# Side-chain recognition between an antibody Fv and a DUF2314 protein

The target was a DUF2314 domain-containing protein from the Bacillus cereus group.

Target sequence (residues cited without a prefix): MYTLVDGLMQNKLHPETFEIPTKEELSSLRNGKIVKLGFEEEGKLTERMWVSIVEVGSDRSEFKGVLDNIPAQLDTVKYQDVIEFEAKNILAIFED

Starting Fv (heavy chain H: and light chain L:, each numbered sequentially): VH: EVQLQQSGADLVKPGASVKLSCTASGFTFINSFIHWVKQRPEQGLEWIGRIWIIKGKIKYDPKFQGKATITTDTSSNTAYLQLSSLTSEDTAVYYCASELDTLPPVLEYWGQGTSVTVSS VL: DIQMTQSPASLSASVGETVTITCRASGNIGFDLAWYQQKQGKSPQLLVYSKSSLADGVPSRFSGSGSGTQYSLKINSLQPEDFGSYYCQHSKRSPYTFGGGTKLEIK

Predicted structure:
Amino acid sequence: MYTLVDGLMQNKLHPETFEIPTKEELSSLRNGKIVKLGFEEEGKLTERMWVSIVEVGSDRSEFKGVLDNIPAQLDTVKYQDVIEFEAKNILAIFED
Amino acid sequence: EVQLQQSGADLVKPGASVKLSCTASGFTFINSFIHWVKQRPEQGLEWIGRIWIIKGKIKYDPKFQGKATITTDTSSNTAYLQLSSLTSEDTAVYYCASELDTLPPVLEYWGQGTSVTVSS
Amino acid sequence: DIQMTQSPASLSASVGETVTITCRASGNIGFDLAWYQQKQGKSPQLLVYSKSSLADGVPSRFSGSGSGTQYSLKINSLQPEDFGSYYCQHSKRSPYTFGGGTKLEIK
């Protein structure tokens, strides 16, 4: 099964090399925004993939989105799957 | 191995249009962004625009709105740049470059460039 | 739109010297800064991404640094193959503009 990278923890461990969105940037998220998540499966390379937000939780701590990439190696997640994630999992926000 | 193979040099008349191609291999084309970059003789690099292949989302530098049109054919892993209403200012080498999903958004791989010469 | 001001426009140096090229952004770009090398008659090649991370195969004599709006590329102990043009580019938001370039020539 896949897991999602904890970007907040990675930024705390590697602040000079692992960038995450600011609290201000995260506060702008709404349905239709696109975010990057890190997907991991045991024994495989992490894939950073784009997810389109379709639901923002009432306190902006939880999200649902649709996967907008075709995984290269991962086999427990596929294009168009609904992905549940938290703000800490967001590695980047797509700038259209 | 990643490759972006660009179409050959073009000599065109003012007022005409040209369509340049960029064919990708060695990576998952549909997940990528393809960027186009202009370099006039003895000049620096100018970003023209990019397309996110899977979503079909395109952005242009405002300077190229109406001049440049980016399209793709996913069945052939090919991106195109069309330049319209050509003038001498369009004489340049045009590069395609790929932004892959494995690195932050950077132009990781570049095509060899296509020279366009607009003779007046 | 974010503008990149790159300096110097040209630089002459000898093999073995250390040089620094700078870029200044007109707005905060954080980690979203890359450096490219273009040798005469060739396509650009990625050198540095995320302001300071070296692309694969790039020698450790290259280093990138900076934050906010001020960024530098440093080349220690110049080699003959390092002569050419260098460009910064931001990727914070469209348009993803380049710096004006620095031509590094042999003295």
């Amino acid at each position: 099964m896949y897991t999602l990278v904890d970007g907040l923890m990675q930024n705390k461990l590697h602040p000079e090399t692992f960038e995450i969105p600011t609290k201000e940037e995260l506060s702008s998220l709404r349905n239709g925004k696109i975010v990057k998540l890190g997907f991991e499966e045991e024994g495989k390379l992490t894939e950073r993939m784009w997810v389109s937000i379709v639901e923002v939780g009432s306190d902006r701590s939880e999200f649902k989105g649709v996967l907008d990439n075709i995984p290269a190696q991962l086999d427990t997640v596929k294009y168009q799957d609904v992905i549940e994630f938290e703000a800490k999992n967001i590695l980047a926000i797509f700038e259209d | 191995e990643v490759q972006l193979q660009q179409s050959g040099a073009d000599l065109v008349k003012p007022g005409a249009s040209v369509k340049l191609s960029c064919t990708a291999s060695g990576f998952t084309f549909i997940n990528s962004f393809i960027h186009w970059v202009k370099q006039r003789p003895e000049q620096g690099l100018e970003w023209i625009g990019r397309i996110w292949i899977i979503k079909g989302k395109i952005k242009y530098d405002p300077k190229f709105q109406g001049k440049a049109t980016i399209t793709t054919d996913t069945s052939s892993n090919t991106a195109y740049l069309q330049l319209s209403s050509l003038t001498s200012e369009d004489t340049a080498v045009y590069y395609c470059a790929s932004e892959l999903d494995t690195l932050p958004p950077v132009l990781e791989y570049w095509g060899q460039g296509t020279s366009v010469t607009v003779s007046s | 739109d974010i503008q990149m001001t790159q300096s110097p426009a040209s630089l002459s140096a000898s093999v073995g010297e250390t040089v620094t090229i700078t870029c200044r952004a007109s707005g905060n770009i954080g980690f979203d800064l890359a450096w490219y090398q273009q040798k005469q008659g060739k396509s650009p090649q990625l050198l540095v991404y995320s302001k300071s991370s070296l692309a694969d195969g790039v020698p450790s004599r290259f280093s990138g640094s900076g934050s906010g709006t001020q960024y530098s590329l440093k080349i220690n102990s110049l080699q003959p193959e390092d002569f050419g043009s260098y460009y910064c580019q931001h990727s914070k938001r469209s348009p993803y503009t380049f710096g004006g370039g620095t031509k590094l020539e042999i003295k």

All structures and binding effects described here came from modeling, and none was tested by experiment.

## 1. H:I54E

With H:I54E, predicted binding was far weaker, and the starting design remained the reference, the best design so far. In CDR-H2, the isoleucine had rested against D68 and Y79. The variant could not be placed reliably, but a carboxylate beside D68 would plausibly bring repulsion while removing a nonpolar contact.

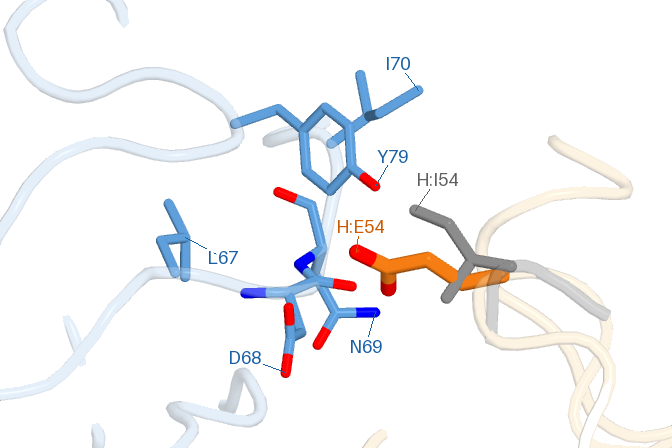
H:I54E overlaid on the earlier pose near D68 and Y79, with the old side chain gray, the new one orange and target residues blue. The close-ups each come from a single predicted structure, whose polar contacts are dashed; the text goes by what most predictions agree on, which may be fewer bonds.

## 2. H:T28I

H:T28I raised computed binding and became the reference. This CDR-H1 threonine had made no lasting contact, whereas isoleucine reached I70 and A72. Replacing a hydroxyl with a larger hydrocarbon group probably buried more of this nonpolar target loop.

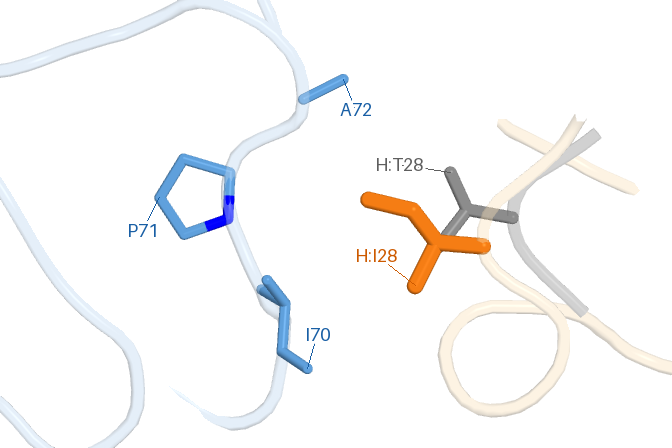
H:T28I beside I70, P71 and A72.

## 3. L:F31I

L:F31I left predicted binding about the same and was not kept. The CDR-L1 phenylalanine had lain across E16, T17, F18 and E19. Isoleucine touched only T17 and E19, but its backbone hydrogen-bonded to E19. Elsewhere, H:R50 lost a salt bridge to D96 and L:K51 gained a hydrogen bond to the E16 backbone, so gains and losses may have cancelled.

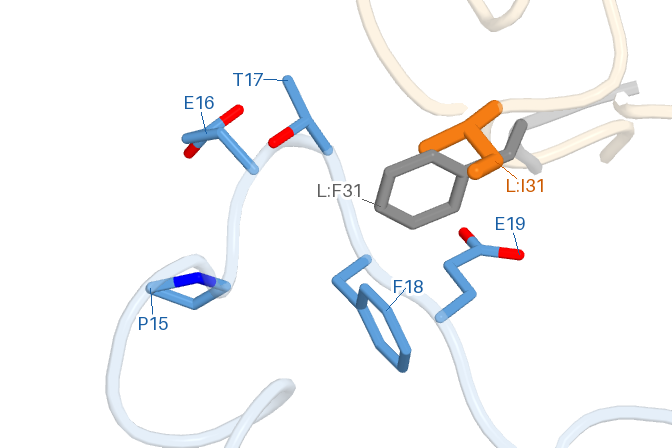
L:F31I along target residues P15 to E19.

## 4. H:I30L

The model judged H:I30L more likely to bind, making it the reference. Both isomers met I70 from CDR-H1, and H:W52 gained contact with D68. Leucine branches farther from the backbone and may have fitted better, though the contacts said little about why.

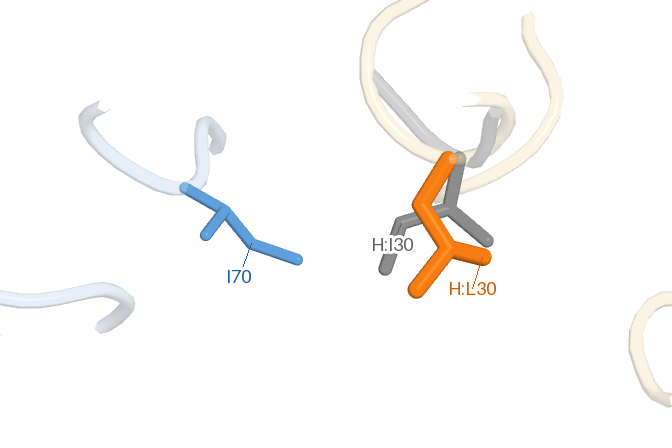
H:I30L next to I70.

## 5. H:F33L + L:F31I

Computed binding went up with H:F33L + L:F31I, and both swaps were carried forward. Leucine preserved the CDR-H1 contact with F94. L:I31 gave up E16, picked up F18 and formed a backbone hydrogen bond to E19. H:D101 also met R48, while H:R50 and L:K51 hydrogen-bonded to the backbones of E95 and E16, respectively. Two smaller side chains may have let the Fv settle differently.

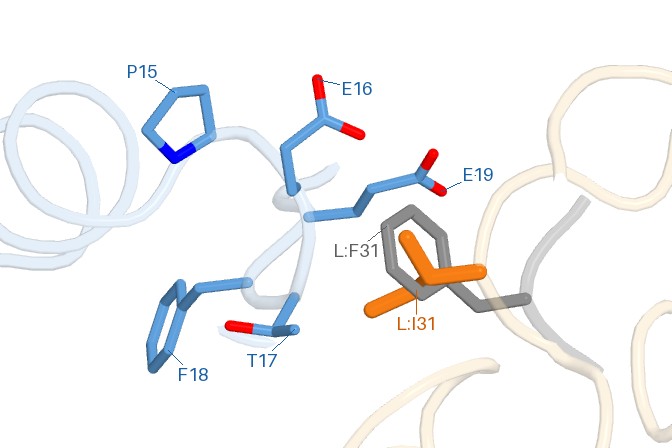
L:F31I, one of the two swaps, near T17, F18 and E19.

## 6. L:I31F

Reversing the light-chain swap with L:I31F weakened predicted binding, so isoleucine stayed. The ring regained E16 but lost F18 and the hydrogen bond to E19. Although L:K92 gained a salt bridge to E25, heavy-chain contacts with F94, R48 and K36 disappeared. Given the neutral result in step 3, isoleucine's advantage apparently depended on the surrounding design.

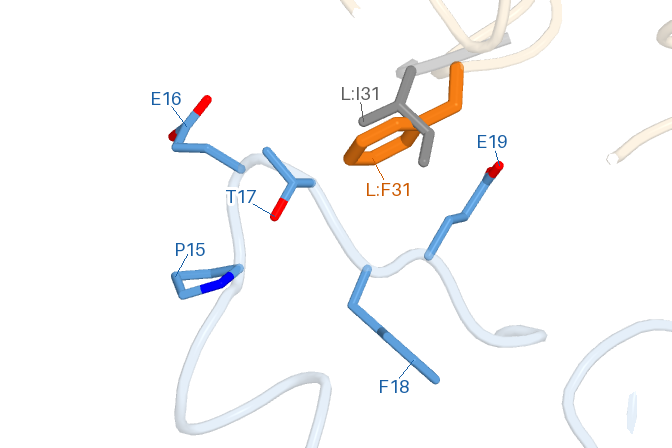
L:I31F against E16, T17, F18 and E19.

## 7. H:K57I + H:L103I

H:K57I + H:L103I gave stronger predicted binding and a new reference. In CDR-H2, H:I57 retained the lysine's contact with F94 but lost I34 and the salt bridge to D96. In CDR-H3, H:I103 met K36, R48 and L91, as leucine had. L:I31 also lost its hydrogen bond to E19. These contacts did not explain the gain, and neither swap could be credited alone.

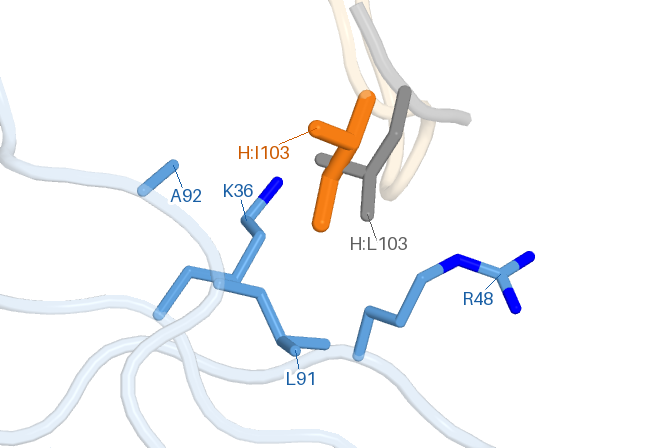
H:L103I, one of the two swaps, among K36, R48, L91 and A92.

## 8. H:D101T + H:I103T

Computed binding fell sharply with H:D101T + H:I103T, and the pair was discarded. The CDR-H3 aspartate had held R48 through a salt bridge and hydrogen bonds involving both backbones; threonine only grazed that region. H:T103 lost R48 and L91 and scarcely reached K36. Removing charge pairing and nonpolar packing together probably loosened the loop, and several light-chain contacts vanished too.

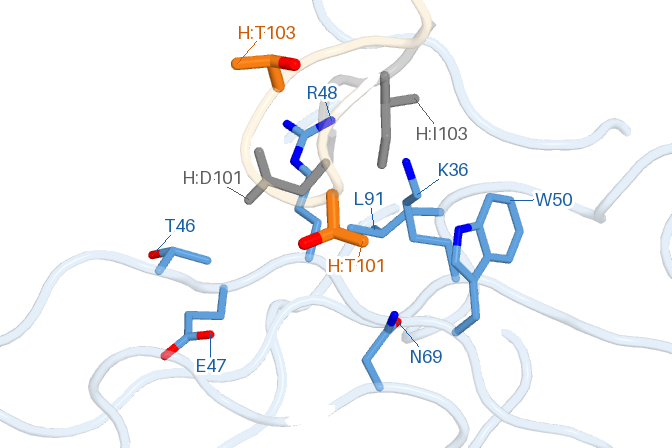
H:D101T + H:I103T near K36, R48, W50 and L91.

## 9. H:I54M + H:T102S

A design carrying H:I54M + H:T102S was more likely to bind, by the model, and took over as the reference. H:I54 had by then leaned only on Y79, whereas the longer, flexible methionine spanned D68, I70 and Y79. Position H:102 stayed marginal, brushing K36 before and both K36 and R48 afterward. The wider packing offered a plausible explanation, although the swaps were not separated.

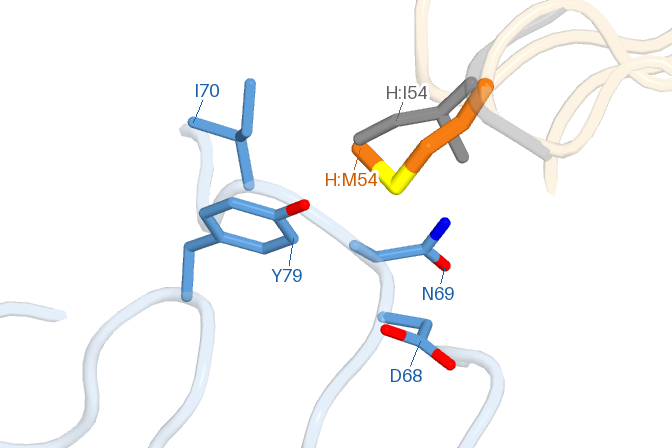
H:I54M, one of the two swaps, beside D68, I70 and Y79.

## 10. L:S50A

Predicted binding hardly moved with L:S50A, and the reference stood. Alanine sat against T17 just as the CDR-L2 serine had, suggesting that the hydroxyl contributed little.

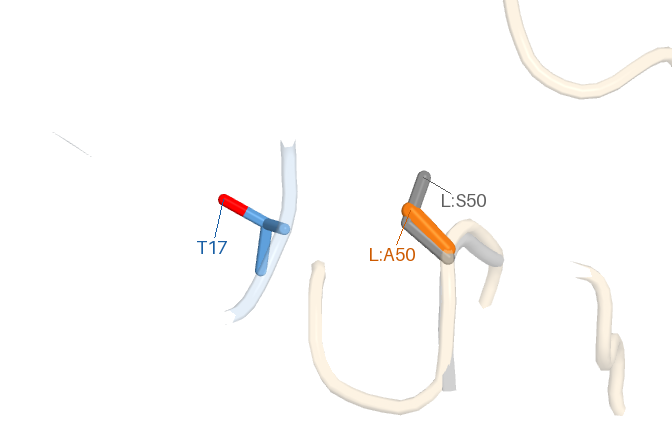
L:S50A next to T17.

## 11. H:I103M

H:I103M lowered computed binding and was dropped. Isoleucine's packing against K36, R48 and L91 gave way to a backbone hydrogen bond to K36, and H:D101 lost its hydrogen bonds and packing with R48. Methionine is also nonpolar, so its unbranched shape may have been the drawback.

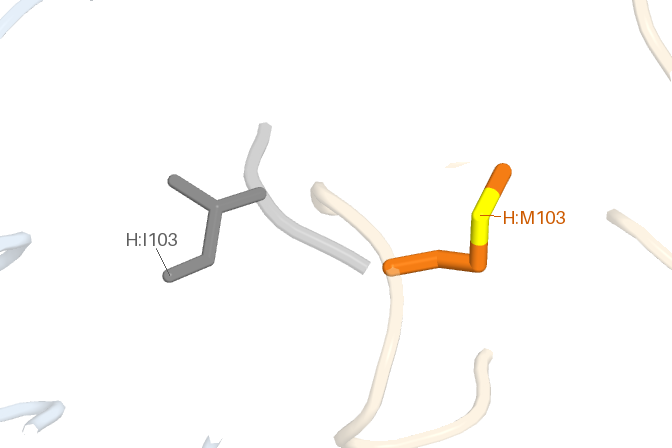
H:I103M, with the earlier binder overlaid on the new pose and no target residue near enough to be drawn.

## 12. H:W52I

H:W52I made the design much less likely to bind in the model, so tryptophan was retained. Its broad ring in CDR-H2 had covered I34, W50, D68 and F94, of which isoleucine reached only F94. H:L33 also lost F94, and H:R50 its hydrogen bond to E95. The indole seemed both to fill this site and to support neighboring contacts.

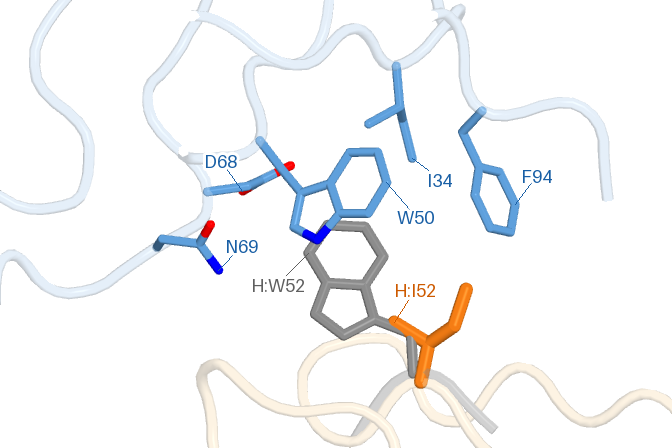
H:W52I among I34, W50, D68 and F94.

## 13. L:K51H + L:S53H

Computed binding was essentially unchanged by L:K51H + L:S53H, and neither swap was adopted. In CDR-L2, L:H51 traded the lysine's salt bridge and packing with E16 for a hydrogen bond to that residue's backbone. L:H53 pressed on T17, which serine had only skimmed, while L:S50 lost it. This region appeared to accept alternative polar contacts.

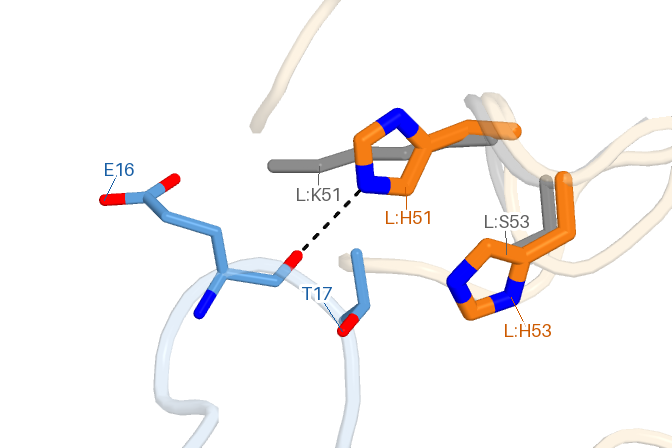
L:K51H + L:S53H facing E16 and T17.

## 14. H:I103S

Predicted binding was weaker with H:I103S, leaving the reference in place. Serine made only glancing contact with K36, R48 and L91, where isoleucine had fitted closely, and H:D101 lost one hydrogen bond to R48. Lysine and arginine have long hydrocarbon stems, which a small polar residue probably could not cover.

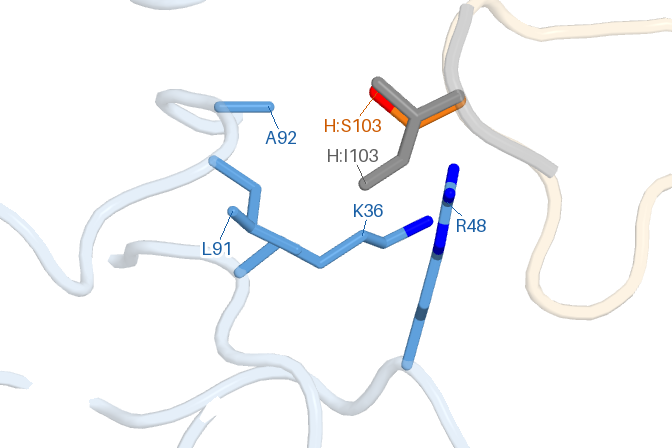
H:I103S near K36, R48, L91 and A92.

## 15. H:I28T + H:L33Q

H:I28T + H:L33Q brought a large drop in computed binding and was rejected. H:T28 kept I70 but lost A72, undoing the swap favored in step 2. H:Q33 scarcely met W50 and F94, whereas leucine had rested firmly on F94. Both swaps put polar groups against nonpolar surfaces, a likely cost whose division between them remained unknown.

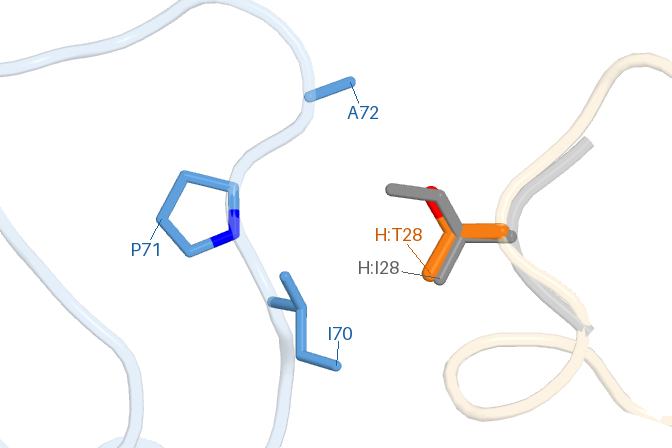
H:I28T, one of the two swaps, beside I70, P71 and A72.

## 16. H:M54L

H:M54L was about as likely to bind as the reference, by the model, and methionine stayed. Leucine held D68 and Y79 but lost I70. Reaching I70 from this position therefore seemed dispensable, tempering the explanation offered in step 9.

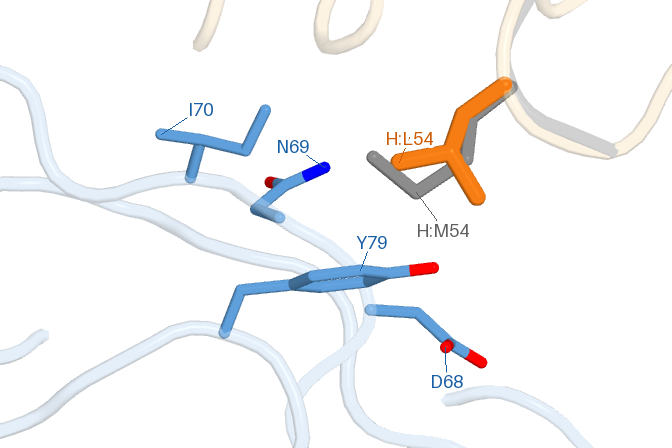
H:M54L near D68, I70 and Y79.

## 17. L:S53D + H:L30V

With L:S53D + H:L30V, predicted binding stayed roughly level, and the pair was set aside. The shorter valine only just reached I70, against which leucine had packed, while aspartate made firmer contact with T17 than serine had. The effects could have been individually small or mutually offsetting.

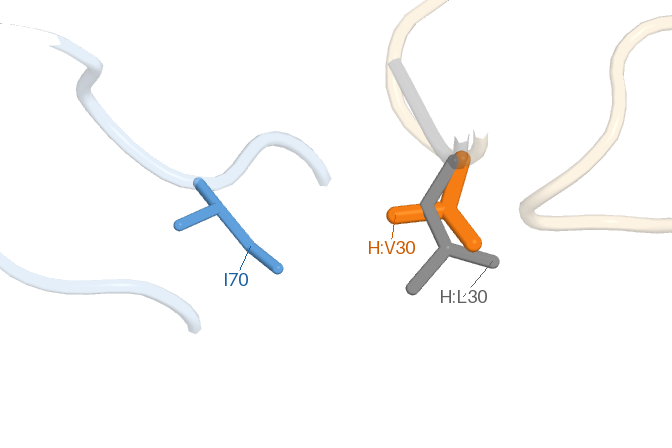
H:L30V, one of the two swaps, next to I70.

## 18. H:I103T + L:I31F

Computed binding went down with H:I103T + L:I31F, so the reference was unchanged. Threonine, though branched like isoleucine, is smaller and polar, and only brushed the K36, R48 and L91 patch. L:F31 gained P15 and E16 but again lost F18. The milder decline than in step 8, which shared H:I103T, hinted that losing H:D101 had mattered there, although the backgrounds differed.

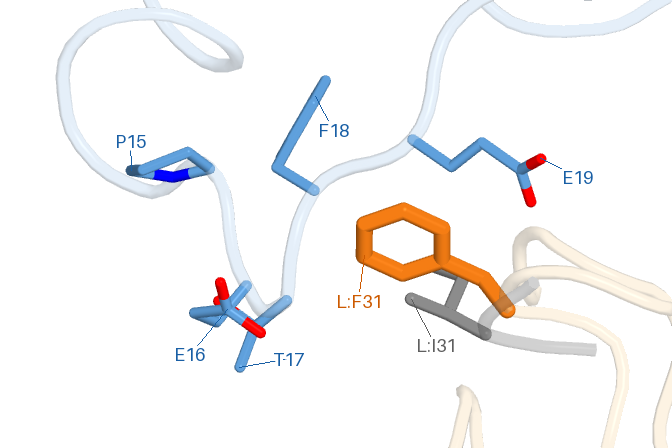
L:I31F, one of the two swaps, along P15 to E19.

## What the predictions favored

The best design was that of step 9, carrying H:T28I + H:I30L + H:F33L + H:I54M + H:K57I + H:T102S + H:L103I + L:F31I. Its interface was modeled with confidence, and its predicted binding was far stronger than at the start.

Final Fv: VH: EVQLQQSGADLVKPGASVKLSCTASGFIFLNSLIHWVKQRPEQGLEWIGRIWIMKGIIKYDPKFQGKATITTDTSSNTAYLQLSSLTSEDTAVYYCASELDSIPPVLEYWGQGTSVTVSS VL: DIQMTQSPASLSASVGETVTITCRASGNIGIDLAWYQQKQGKSPQLLVYSKSSLADGVPSRFSGSGSGTQYSLKINSLQPEDFGSYYCQHSKRSPYTFGGGTKLEIK

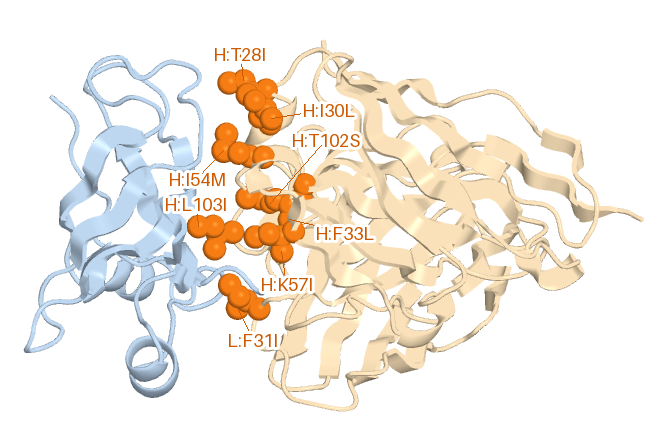
The final complex, with the target pale blue, the binder pale orange and side chains that differ from the start as orange spheres.

The predictions favored a largely nonpolar heavy-chain surface. H:52 was best as a broad aromatic spanning I34, W50, D68 and F94, with aliphatic H:L33 and H:I57 also meeting F94. The I70 and A72 loop suited isoleucine at H:28 and leucine at H:30, while H:54 accepted methionine or leucine against D68 and Y79. H:103 called for a branched hydrophobic residue over K36, R48 and L91. On the light chain, isoleucine at L:31 was preferred along T17 to E19 in the later designs.

Polar contacts complemented this packing. H:D101 paired with R48 and appeared worth preserving; H:N31 with N69 and H:K55 with D68 were present but never varied. CDR-L2 tolerated the changes tried without gaining from them.

The models argued against an acid at H:54, shrinking H:W52 to isoleucine, a small polar residue or methionine at H:103, and making H:28 and H:33 polar together.